User: The target is a DUF924 domain-containing protein from Pseudomonadota, possibly a single domain of it: MTSAIDIPEWNAVLDFWFPERCRPDFDVRSHQEYWVWRMRGGADEEIVARFTETAEAAARDELGHWADDPHGRLALIIALDQFPRSIWRDRPT

The starting nanobody is: QVQLVESGGALVQPGGSLRLSCAASGFTSPILVMRWYRQAPGKEREWVAGMYANYPSTSYEDSVKGRFTISRDDARNTVYLQMNSLKPEDTAVYYCNVFSGNDYWGQGTQVTVSS

Computed backbone of the complex, before any changes:
Amino acid sequence: MTSAIDIPEWNAVLDFWFPERCRPDFDVRSHQEYWVWRMRGGADEEIVARFTETAEAAARDELGHWADDPHGRLALIIALDQFPRSIWRDRPT
Amino acid sequence: QVQLVESGGALVQPGGSLRLSCAASGFTSPILVMRWYRQAPGKEREWVAGMYANYPSTSYEDSVKGRFTISRDDARNTVYLQMNSLKPEDTAVYYCNVFSGNDYWGQGTQVTVSS
Repeated sequence: MTSAIDIPEWNAVLDFWFPERCRPDFDVRSHQEYWVWRMRGGADEEIVARFTETAEAAARDELGHWADDPHGRLALIIALDQFPRSIWRDRPT
Repeated sequence: QVQLVESGGALVQPGGSLRLSCAASGFTSPILVMRWYRQAPGKEREWVAGMYANYPSTSYEDSVKGRFTISRDDARNTVYLQMNSLKPEDTAVYYCNVFSGNDYWGQGTQVTVSS
């Protein structure tokens, strides 16, 4: 994929969470398999590796400007609600 | 109706301590992050401390690290800021912030550190 200079910061989060954004042939069966795999922790290593800093920056409000766009707001919610589940899977408070 | 109510601001001498409280109520969406900000006269509002509502991660701005502690009462959605070793440069209005899909702000509580 050739990237543009002005690709929004939150696209990495949304493309990961909604793989159909980059793959229009991503069908209903593939969606179900992906969601089940992710719910069972299949993506935990990737989330920890790719998105720990994003989740922590979001918690520090360094990414507050994401909320100015509806897609950025969705990505911010994912970073604060979903990524910590993988990052802290064995240590919820 | 979402409501954030700060309390605990006071006048205190340098080296003193204060505990701020923020009671959060009326949320219909999950609270994800709780934070404290402050705004000194003539300055922009700045982030001070934050924590996830449901995970054991806290963070602090460098100038308060080791002196301030953010914590919460898990049962009541109340967040605290324990401020120790207070300095005149900590003088500010302190604001509670909660993120639950949108940002919500309290009205602030004044902390003044002066001899």

How does it sit?

Advisor: Every structure and outcome here is a computational prediction, not an assay result. Numbering is sequential along each chain, with no antibody scheme.

The nanobody's L32, V33 and F99 gather around target L80, on a helix. Its R35 and Y37 hold target D61, CDR2 lies along the target's stretch from P84 to T93, and CDR3 hydrogen-bonds to target R73.

User: What does L32H do in the first round?

Advisor: L32, in CDR1, rests against target L80 and D81. The substitution is predicted to weaken binding greatly. No reliable pose emerges, but a polar ring plausibly suits the target's leucine poorly.

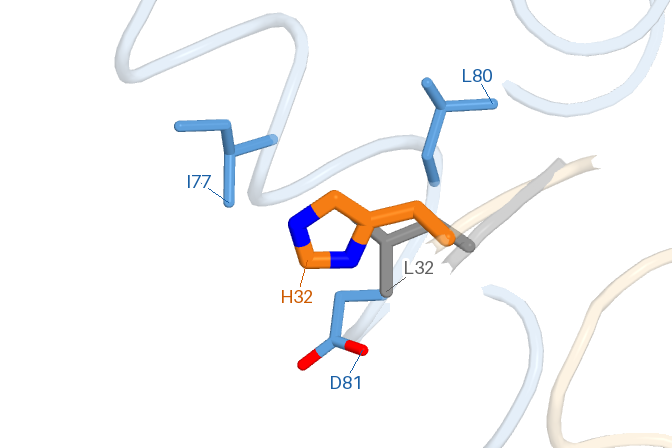
L32H beside target I77, L80 and D81, with the old side chain gray, the new one orange and target residues blue. These views use one predicted model apiece and draw its polar contacts as dashes; only those that persist from model to model count as bonds in the text.

User: What about R35K, Y52D and N54Y together?

Advisor: R35 forms a salt bridge with target D61 and hydrogen-bonds to the backbone of A58 and A59. In CDR2, Y52 bonds to the backbone of target A55 and touches A59 and P84, while N54 bonds to target T93. Computed binding goes down sharply. The model cannot place this variant with confidence, and no one substitution can be blamed.

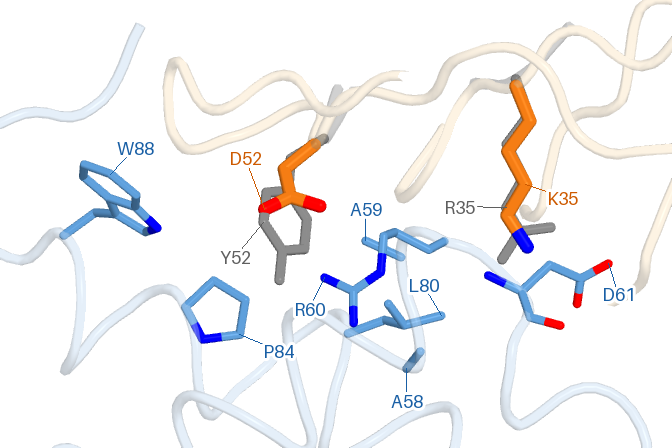
Y52D and R35K, laid onto the earlier pose, near target A59, D61 and P84.

User: And Y55H alone?

Advisor: Y55, in CDR2, lies against target P84, R85 and W88, and its backbone bonds to T93. The variant is far less likely to bind, by the model. Its pose is uncertain; histidine may be too polar for the target's proline and tryptophan rings.

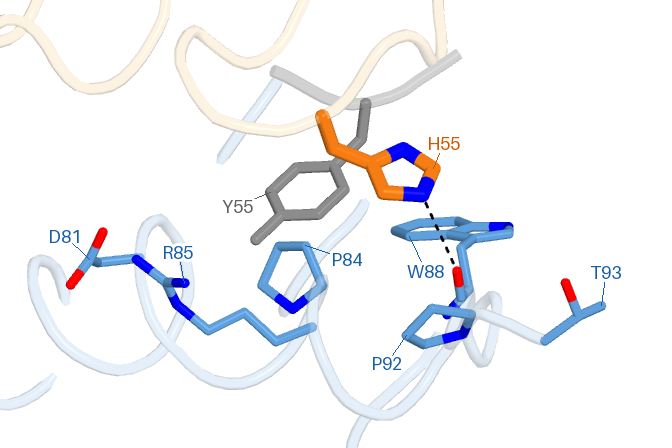
Y55H with target P84, R85 and W88.

User: How do Y52H, S59T and F99L fare?

Advisor: Y52 contacts target A55, A59 and P84, and S59 touches target R60. F99, in CDR3, covers target L76, I77 and L80. This combination is far inferior by the score. There is no dependable pose, though reduced hydrophobic coverage could contribute.

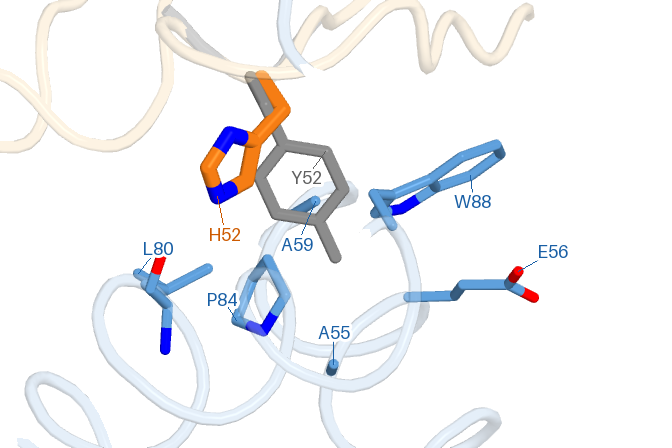
Y52H, overlaid on the earlier pose, among target A55, A59 and P84.

User: What happens with R35V, F99I and G101Y?

Advisor: R35 pairs with target D61, F99 covers the hydrophobic patch, and the backbone of G101 bonds to target R73. Computed binding drops steeply. The new contacts are unknown, but valine cannot form a salt bridge, which is one possible cost.

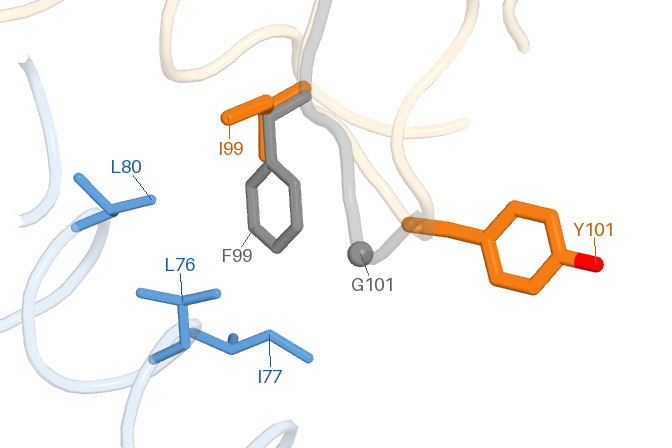
G101Y and F99I, laid onto the earlier pose, with target L76, I77 and L80.

User: And Y55W, F99D and G101N?

Advisor: The old residues meet the target around P84, L80 and R73, respectively. The set is predicted to weaken binding severely. No convincing pose results. A charge facing the target's leucines is probably costly, though this round does not isolate it.

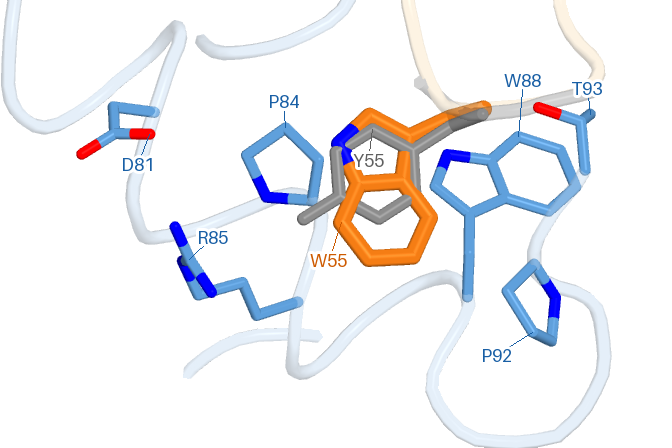
Y55W near target P84, R85 and W88.

User: What does Y55V do?

Advisor: This is still the starting design, with Y55 against target P84, R85 and W88 and bonded to T93. Computed binding goes up, making this the current lead. V55 keeps only target P84 and W88. Binder N54 now bonds to target D81 and touches R85, and L32 reaches target I77, while N54 loses a bond to target T93 and P56 leaves target W88. A compact hydrophobic residue may let the loop settle more favorably.

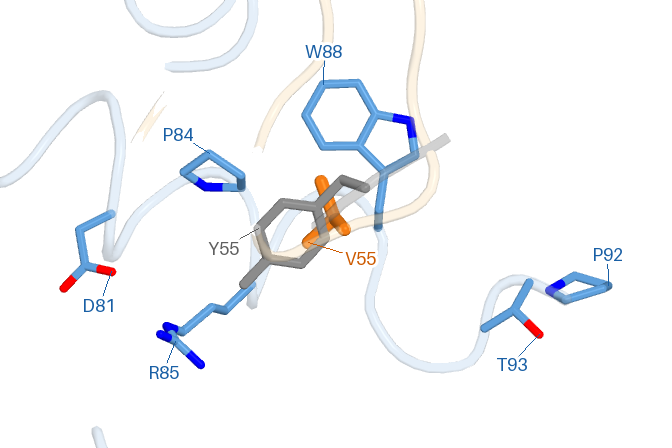
Y55V with target D81, P84, R85 and W88.

User: And V55T from there?

Advisor: V55 sits against target P84 and W88. Threonine is inferior by the score, so valine stays. T55 retains target P84 but loses W88. The two side chains are similar in size, which suggests that this spot prefers a methyl to a hydroxyl.

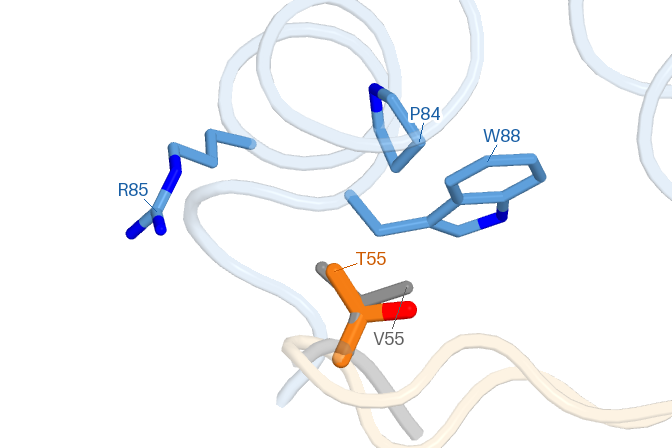
V55T beside target P84, R85 and W88.

User: What about P56D, next door?

Advisor: In the current lead, P56 touches target T93. The substitution is predicted to strengthen binding and is carried forward. D56 lies against target R91, with backbone hydrogen bonds and a salt bridge, and binder A53 and N54 gain backbone bonds to target T93. Removing proline frees a backbone NH and relaxes the loop, which may matter alongside the charge.

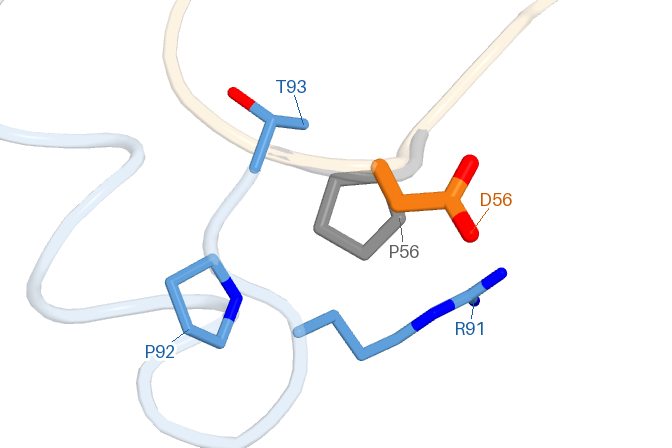
P56D with target R91, P92 and T93.

User: How do Y52F, S57Y and G101V turn out?

Advisor: Y52 bonds to the backbone of target A55 and by now contacts A59, L80, P84 and W88. S57 touches target W88, and G101 bonds to target R73. The variant is more likely to bind, by the model, and becomes the current lead.

F52 trades the hydrogen bond for packing against target A55 and keeps its other neighbors. Y57 touches target E56 as well as W88, and V101 preserves the backbone bond. Broader packing may explain the gain, but the credit cannot be divided.

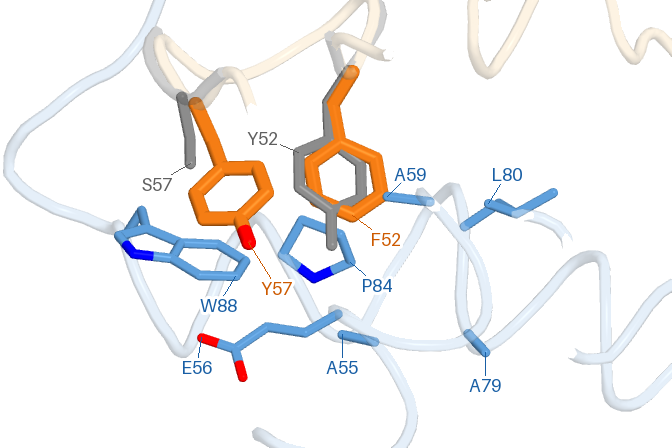
Y52F and S57Y among target A55, E56, A59 and W88.

User: What of L32T, F52L and F99W?

Advisor: L32 contacts target I77, L80 and D81, F52 fills the hollow between target A55 and W88, and F99 covers target L76, I77 and L80. Computed binding goes far down. T32 keeps only target D81, and L52 loses target A55 and L80, while W99 retains its partners. Thinner packing around target L80 is a likely cause.

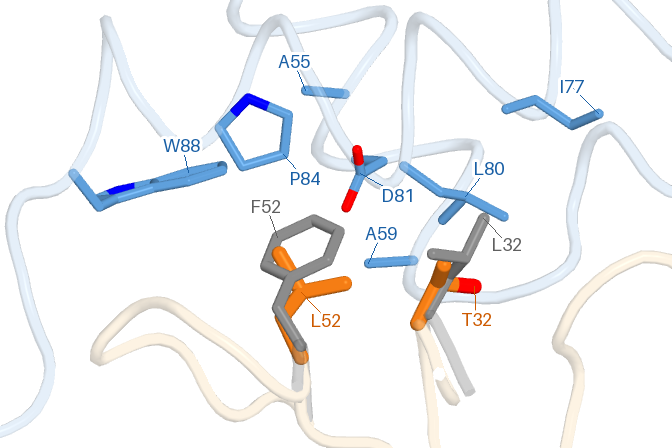
F52L and L32T with target A55, I77, L80 and D81.

User: And L32Y, F52L and F99P?

Advisor: All three old residues touch target L80. The result is far inferior to the current lead by the score. No trustworthy pose appears, perhaps because the hydrophobic cluster is reshaped from three sides at once.

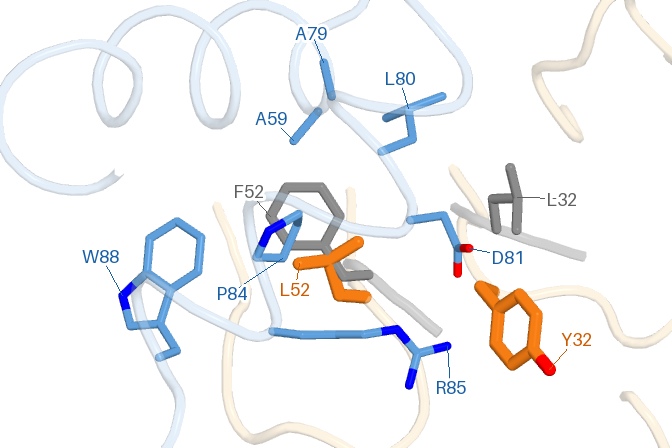
F52L and L32Y, overlaid on the earlier pose, around target L80, D81 and P84.

User: What about R35L, F52L and D56N?

Advisor: R35 pairs with target D61, F52 occupies its hollow, and D56 holds target R91 through backbone bonds, though their salt bridge is absent from the current lead. These substitutions are predicted to weaken binding greatly. Without a reliable pose, the lost arginine charge and aromatic ring are only suspects.

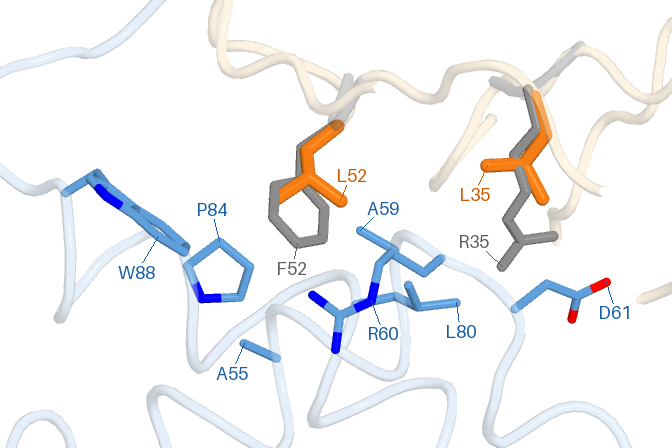
F52L and R35L, laid onto the earlier pose, near target A59, D61 and L80.

User: And F52W, A53V and V55A?

Advisor: F52 and V55 share target P84 and W88, and the backbone of binder A53 bonds to target T93. This variant is much less likely to bind, by the model. Its placement is unresolved. Tryptophan might crowd the hollow, or alanine might leave a gap.

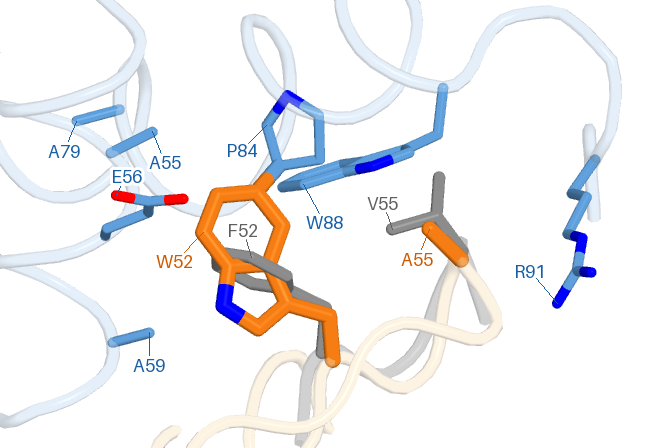
F52W and V55A with target A59, P84 and W88.

User: What does V101I do?

Advisor: V101 bonds through its backbone to target R73. Computed binding is essentially unchanged, and the current lead keeps valine. I101 makes the same bond, so the extra carbon seems to add little.

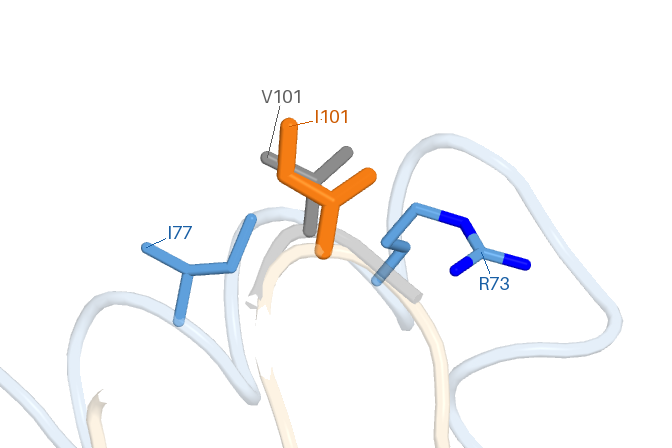
V101I beside target R73 and I77.

User: How about F52I, N54D and F99L?

Advisor: F52 and F99 flank target L80, while N54 bonds to target D81 and touches R85. Computed binding falls sharply. I52 loses target A55 and L80, L99 only grazes target L80, and N102 loses its bond to target R73. D54 gains a salt bridge to target R85 and backbone bonds to T93, but sits near the negative D81. Lost packing and repulsion probably outweigh those gains.

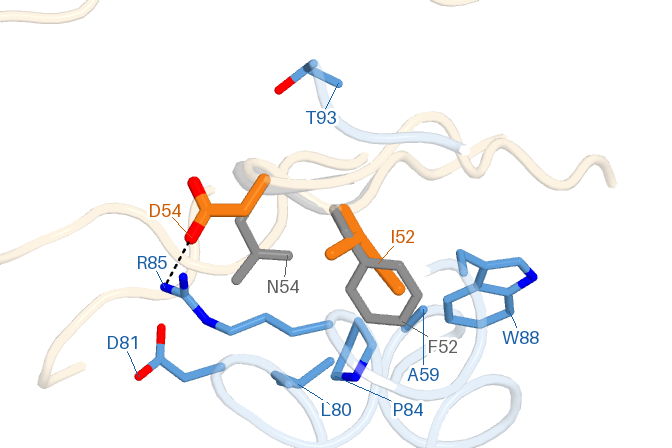
F52I and N54D among target L80, D81, R85 and T93.

User: Which design comes out best overall?

Advisor: The one carrying Y52F, Y55V, P56D, S57Y and G101V, which is far superior to the start by the score: QVQLVESGGALVQPGGSLRLSCAASGFTSPILVMRWYRQAPGKEREWVAGMFANVDYTSYEDSVKGRFTISRDDARNTVYLQMNSLKPEDTAVYYCNVFSVNDYWGQGTQVTVSS

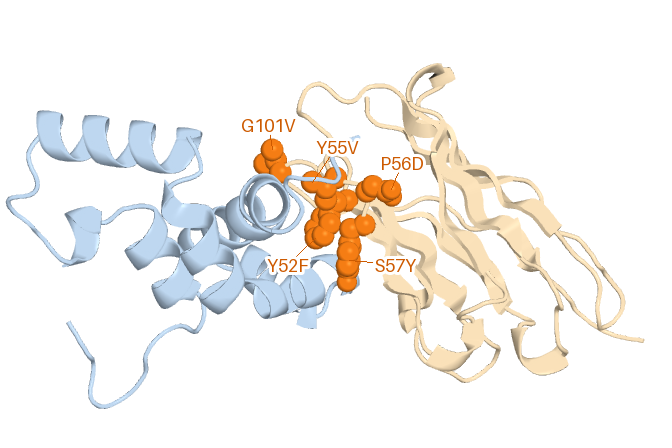
The whole final complex, with the target pale blue, the binder pale orange and side chains that differ from the start as orange spheres.

User: What does this target want from a binder?

Advisor: The predictions favor hydrophobic cover around target L80, supplied by binder L32, V33, F52 and F99, with R35 and Y37 holding target D61. In CDR2, they favor a compact, nonpolar valine at 55 against target P84 and W88, and aspartate over proline at 56, bonding to the backbone of target R91. The best design also sets a neutral N54 beside target D81 and Y57 against target E56 and W88. Position 101 meets target R73 through its backbone and accepts valine or isoleucine.

The predictions argue against histidine at binder position 32 and histidine or threonine at 55. Every variant that replaces R35 or F99, or puts anything but phenylalanine or tyrosine at 52, also fares far worse. Those substitutions always come with others, so their individual costs remain uncertain.